Fitting a nanobody to a charged patch on an acyl-CoA thioesterase

Charged side chains are comfortable in water, and a binder that covers them has to replace the interactions it takes away. That is the problem posed by this site on an acyl-CoA thioesterase from Aliikangiella, a largely helical surface where aspartates and glutamates mix with a few basic and nonpolar residues. Every structure and outcome here comes from computer prediction, with nothing measured in a lab.

The target sequence: MDAFNHINNTVYFRYFENARIEYFERTNINALMQKTKIGPILGETECKYLAPLTYPDKITVGAKVTEIKEKRFSQHYEVFSHKMNKVVAKGRGEIVYFNYADAQTCRIPDEILAAIDRLENQVAGER

The starting nanobody: DVQLQASGGGSVQAGGSLRLSCVASQNTLSLDAIGWYRQVPGSQRERVALILPRRTLIAGSVEGRFTISRDNAKNSIYLQMNNLKPEDSAVYYCRAIKKDPYWGQGTQVTVSS

This is the structural model for those sequences.
């Protein structure tokens, strides 16, 4: 926290990570990785700071998939401040599918593609 | 619990066409995914095409030549294979996901030069 009681900007990447982990849980990515050693690795991430957060605040962090390719997918993140009633940060993550047993990239499994597609359909129907 | 019956394989000369059919034991709209894989002996099965609730996926190696489609009234999907090449020769399998994966029996496609 800086001299003006603002959140350190690196905390936003932790918010993105929490949302990404929740997403992976909902789509069974983590469970399949334990069984098969095939799972995600974060290739890139970025954050755009729109407004500073101050304590106390209630925040909501969202994640959605914006693009799917054979071996990777992209996520968009947003941080919403309930105190300010607006989005205060945006982010992006590039998720690469990886076979940890042979240390090579691999195709996203069908089960994961279907789970992502189903979850994104549910999110598209709600806001 | 999902049964899949694939058919339509056969022998064809290079440049020819074939249409594969897969009949599911239940409505394909109730499935999380359904599509086609192929396998050459000694290799892993390769995803060729997949239908998801909101999109379809086609492997880059067959893009522009193969088309996947669905007929909900017949609980069926199809793989239209045009401009076939010898490297397309394989056993083709229908695969579906409904919580768990299910495979159909293979149908042989043989493309002669």

At the start, the binder's Arg47 and Arg95 form salt bridges with target Asp110, and its Arg55 with target Asp117. Binder Asp32 pairs with target Arg118, while leucines in the CDR2 loop cover target Leu113 and Ala114. Each candidate is made from the running best and compared with it.

The first candidate carries Ile97→Phe in CDR3, where isoleucine rests against target Glu111. Predicted binding is about the same, so the change is dropped. The ring lies on the same glutamate, apparently gaining nothing from its size.

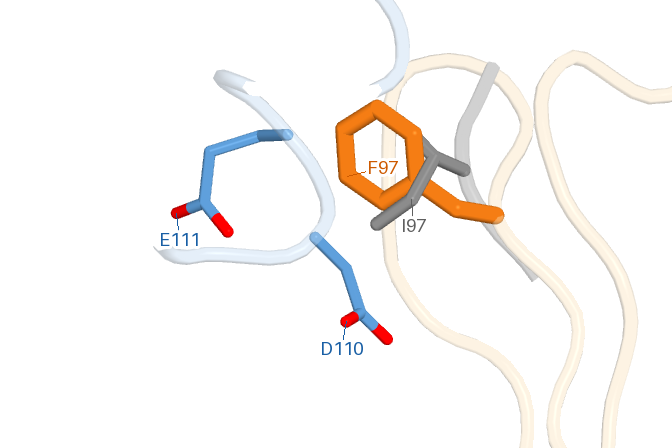
Ile97→Phe near target Asp110 and Glu111, with the old side chain gray, the new one orange and target residues blue. Throughout, dashed lines are the polar contacts of just the one model drawn; the text goes by what most predictions agree on, which may be fewer bonds.

In CDR1, Ala33→Val enlarges a residue that only grazes target Ala114. This candidate is expected to be neither a stronger nor a weaker binder, and is set aside. Valine reaches target Asp110, but a nonpolar touch on an acidic residue may be worth little.

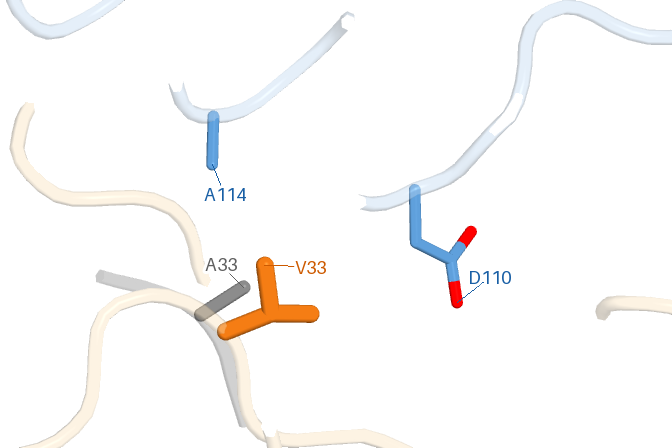
Ala33→Val near target Asp110 and Ala114.

Leu50→Asn and Pro53→Arg come together in CDR2, replacing residues that lie against target Asp110 and Asp117, respectively. The pair is predicted to leave binding roughly unchanged and is not kept. Asn50 hydrogen bonds to Asp110, and Arg53 contacts target Asp117 and Arg118. Losses may offset this: binder Arg95 gives up its salt bridge to Asp110, and binder Arg47 its hydrogen bond to the backbone of target Ile108.

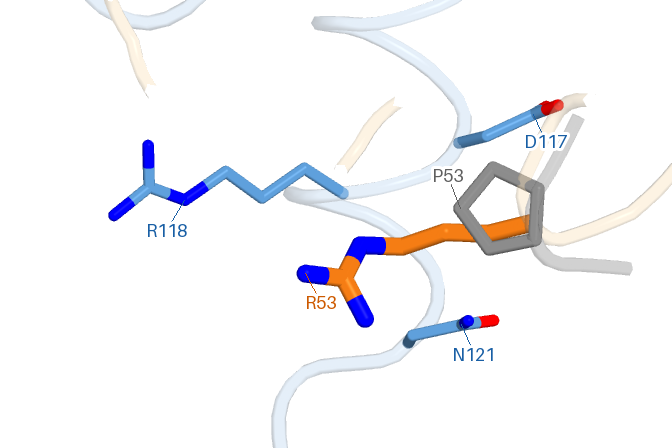
Pro53→Arg near target Asp117, Arg118 and Asn121.

Arg54→Ser shortens a CDR2 residue that leans on target Asp117 and Asn121 and makes a backbone hydrogen bond to the aspartate. It is predicted to impair binding severely. No reliable bound arrangement emerges, but losing a long, positive side chain beside an acidic surface is a plausible cause.

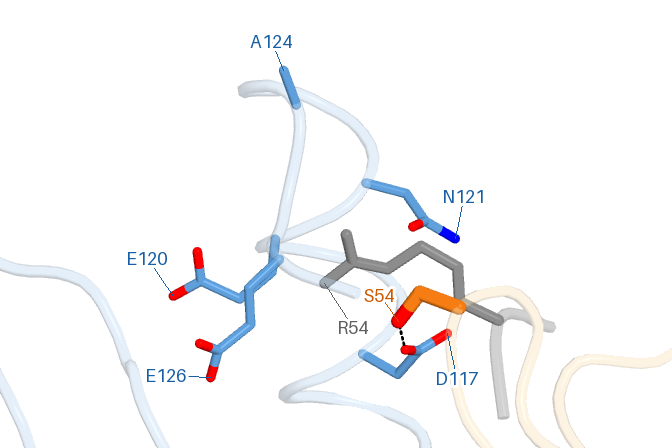
Arg54→Ser near target Asp117, Glu120, Asn121, Ala124 and Glu126.

The next candidate combines Leu52→Asn in CDR2 with Arg95→Glu in CDR3. The leucine covers target Leu113, Ala114 and Asp117, and the arginine forms salt bridges with target Asp110 and Glu111. The result is expected to be a far weaker binder, and its placement is uncertain. Lost nonpolar contact and charge repulsion could both contribute, and this pair cannot separate them.

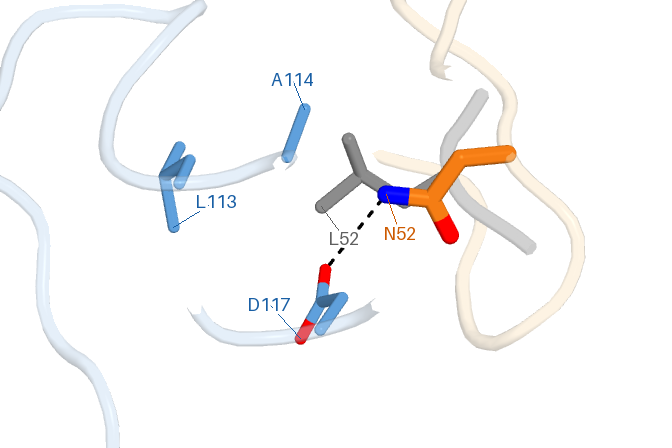
Leu52→Asn near target Leu113, Ala114 and Asp117.

Ala33→Phe returns to the alanine that brushes target Ala114. The change is predicted to diminish binding. There are no dependable new contacts to inspect, but since valine is tolerated, the ring may simply exceed the available room.

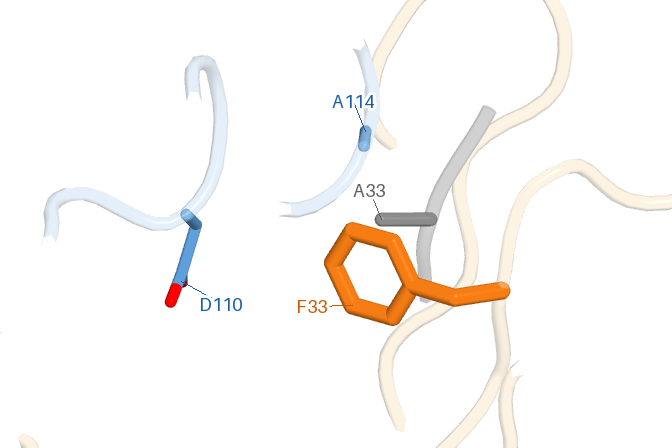
Ala33→Phe near target Asp110 and Ala114.

Leu52→Gly removes the side chain lying across target Leu113, Ala114 and Asp117. A weaker binder is expected. The complex cannot be modelled with confidence, though glycine probably leaves the nonpolar patch uncovered and may loosen the loop.

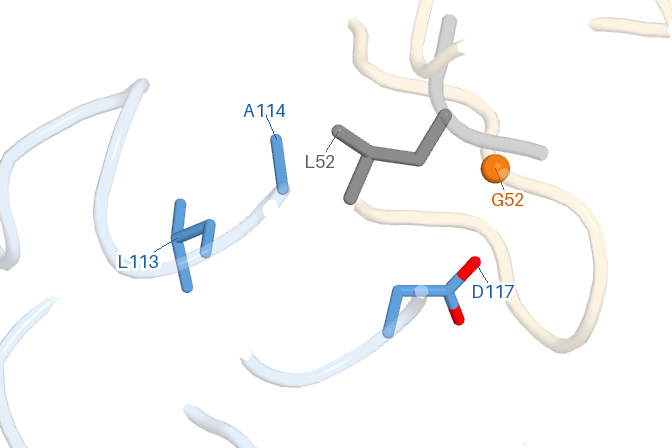
Leu52→Gly near target Leu113, Ala114 and Asp117.

Leu52→Tyr puts an aromatic ring in place of the same leucine, over the same target residues. This is predicted to diminish binding sharply. With no trustworthy pose, the reason is a guess: a broad, rigid ring may not fit where leucine does.

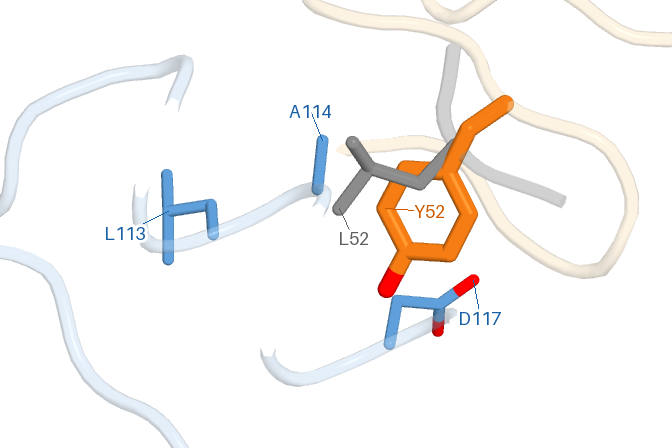
Leu52→Tyr laid onto the earlier design's pose, near target Leu113, Ala114 and Asp117.

Arg95→Gly deletes the side chain that pairs with target Asp110 and Glu111. It is predicted to impair binding, and the nanobody finds no clear resting place. The adjacent carboxylates likely need the positive partner that has been taken away.

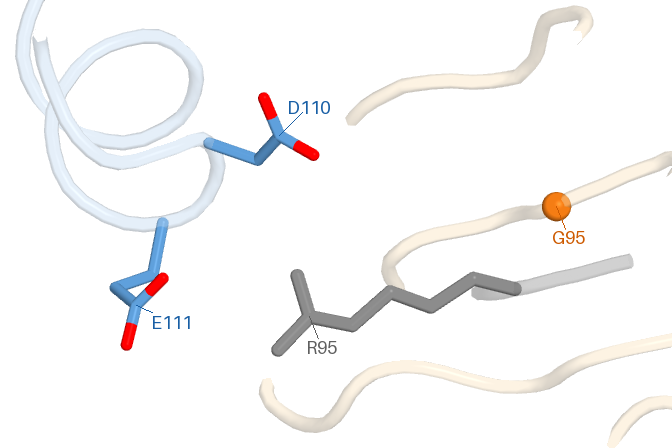
Arg95→Gly near target Asp110 and Glu111.

Arg95→Asp reverses the charge facing those two target acids. This candidate is also expected to be a weaker binder. Its contacts are unresolved, and although repulsion may play a part, the glycine result suggests that losing arginine is enough.

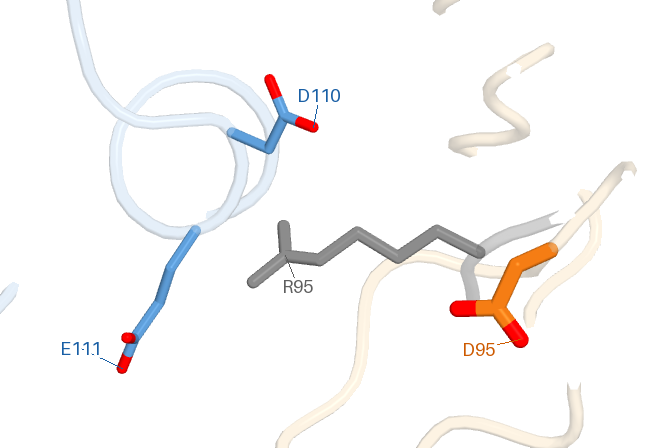
Arg95→Asp near target Asp110 and Glu111.

With Leu52→Ser, a small polar residue replaces the leucine on target Leu113, Ala114 and Asp117. A much weaker binder is expected, so the starting design remains the running best. No convincing complex forms in the prediction. Serine presumably covers the nonpolar patch poorly, though that does not explain why it fares worse than glycine.

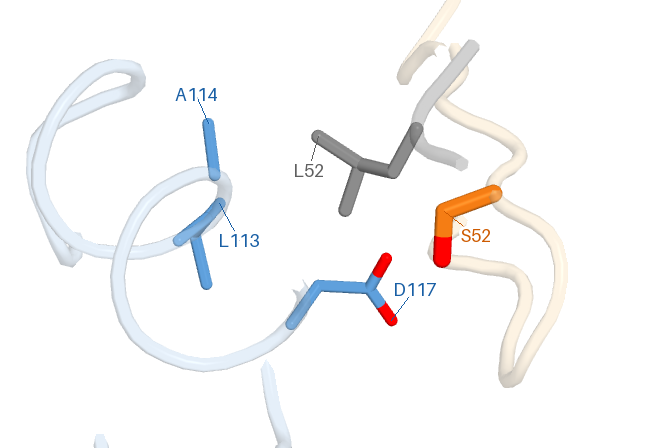
Leu52→Ser near target Leu113, Ala114 and Asp117.

Further along CDR2, Leu57→Val trims another residue that touches target Leu113. The change is predicted to boost binding, and this candidate becomes the running best. Valine keeps that contact, while in the binder's framework Gly60 gains a backbone hydrogen bond to target Glu70, and Glu63 a salt bridge with target Lys69. Binder Leu50 loses contact with target Asp110, and binder Ile97 with target Glu111. The shorter side chain may let the nanobody settle toward the target loop bearing Lys69 and Glu70.

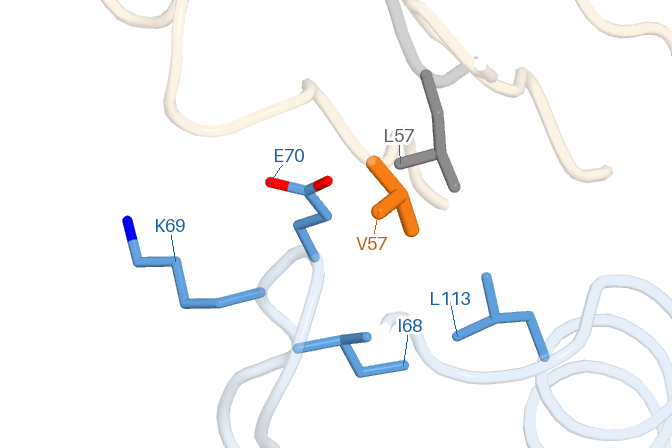
Leu57→Val near target Ile68, Lys69, Glu70 and Leu113.

On that background come Arg55→Gly and Ile97→Tyr. The arginine touches target Ile68 and forms a salt bridge with target Asp117, and the isoleucine now rests on target Asp110. Together the changes are predicted to impair binding, and neither is kept. Gly55 hardly reaches Asp117, Tyr97 lies on target Glu111, and binder Glu63 loses its bridge to target Lys69. The missing salt bridges are a likely cause, although neither change is tested alone.

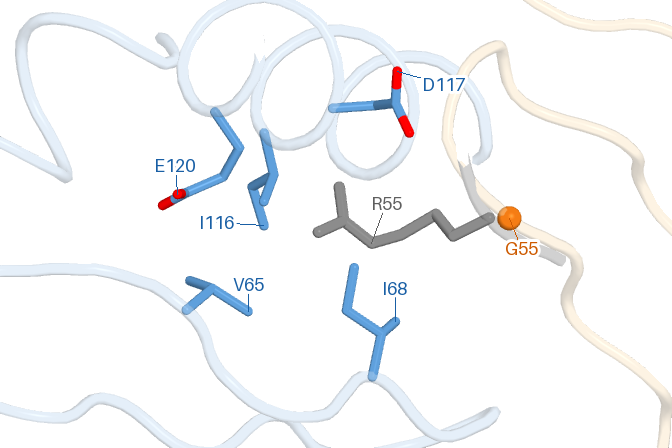
Arg55→Gly near target Val65, Ile68, Ile116, Asp117 and Glu120.

Ile58→Leu and Ala59→Tyr alter neighbouring CDR2 residues that each just skim target Glu70. This candidate is expected to be a far weaker binder and cannot be placed reliably. Tyrosine might crowd the target loop, or the different branching of leucine might disturb CDR2.

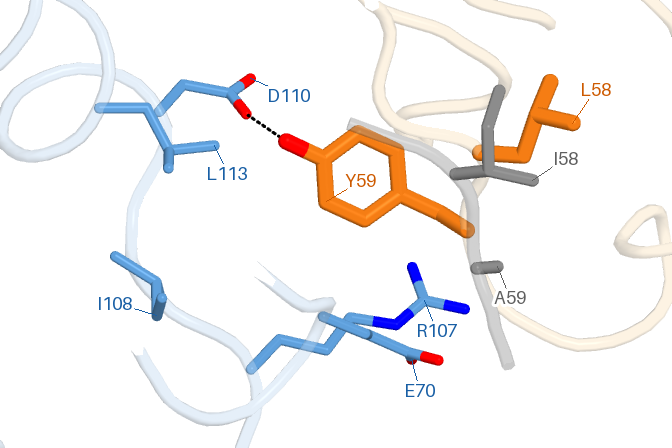
Ile58→Leu and Ala59→Tyr near target Glu70, Arg107, Ile108, Asp110 and Leu113.

Leu52→Met is paired with Ile97→Leu. The old leucine covers target Leu113, Ala114 and Asp117, and the isoleucine touches target Asp110. The combination is predicted to improve binding, so both changes join Val57 in the running best. Met52 lies on Leu113 and Asp117, and Leu97 spans target Asp110 and Glu111. Binder Leu50 regains Asp110, while binder Arg55 leaves target Ile68 to lie along Asp117 and hydrogen bond to target Asn121. Flexible methionine may preserve the nonpolar cover while its neighbours adjust, but the gain could come from either change.

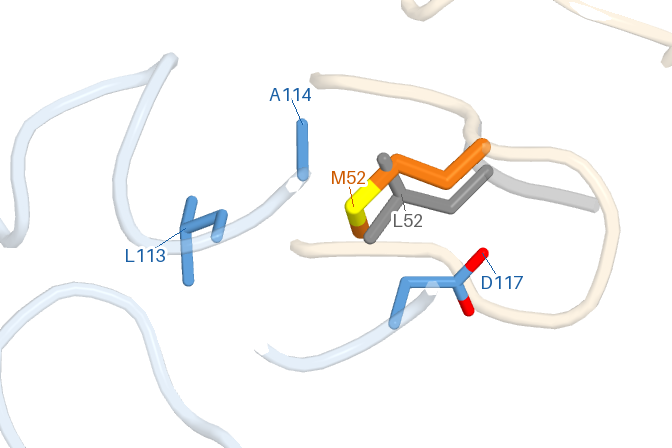
Leu52→Met near target Leu113, Ala114 and Asp117.

Pro53→Leu replaces a proline that now makes only glancing contact with target Asp117 and Asn121. A stronger binder is expected, and the change is carried forward. Leu53 makes a backbone hydrogen bond to Asp117, plausibly because it has the amide hydrogen that proline lacks. Arginine has one too and brought no predicted gain here, but it came with Leu50→Asn on an earlier design, so context may matter.

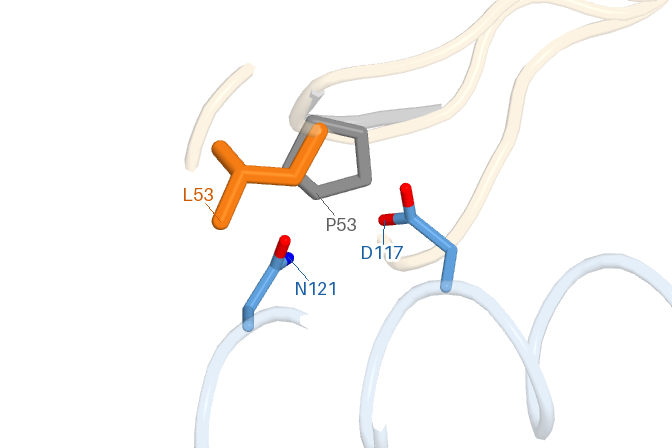
Pro53→Leu near target Asp117 and Asn121.

That candidate is the best overall, carrying Leu52→Met, Pro53→Leu, Leu57→Val and Ile97→Leu. It is expected to be a far stronger binder than the start, although its modelled interface is only moderately certain.

The final sequence: DVQLQASGGGSVQAGGSLRLSCVASQNTLSLDAIGWYRQVPGSQRERVALIMLRRTVIAGSVEGRFTISRDNAKNSIYLQMNNLKPEDSAVYYCRALKKDPYWGQGTQVTVSS

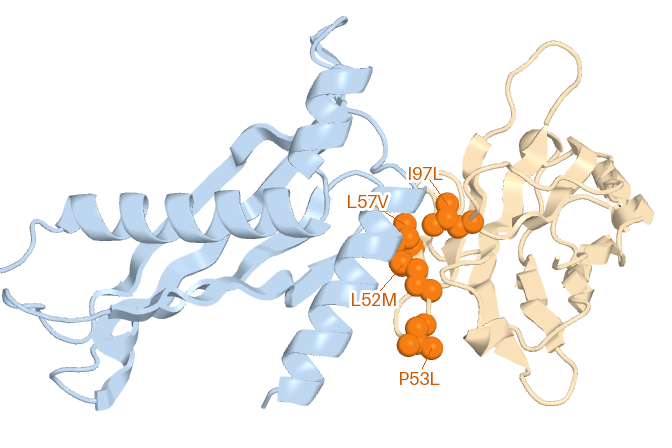
The whole final complex, with the target pale blue, the binder pale orange and the side chains that differ from the start as orange spheres.

The predictions favor a binder that meets this target's acids with arginines. In the final model, binder Arg47 and Arg95 pair with target Asp110, helped by a hydrogen bond from binder Tyr37. Binder Arg55 pairs with target Asp117, and binder Arg54 rests on target Asn121. The binder's own acids, Asp32 and Glu63, answer target Arg118 and Lys69.

Over target Leu113, the predictions favor nonpolar side chains of the right size: leucine or methionine at binder position 52, and valine at 57. They also favor leucine at 53, with its backbone free to hydrogen bond, while 97 accepts several nonpolar residues. The things to avoid are tiny, polar or aromatic residues at 52, a large ring at 33, and the loss of arginine at 54 or 95. Removing Arg55 and altering 58 and 59 also look unfavorable, though that evidence comes only from paired changes.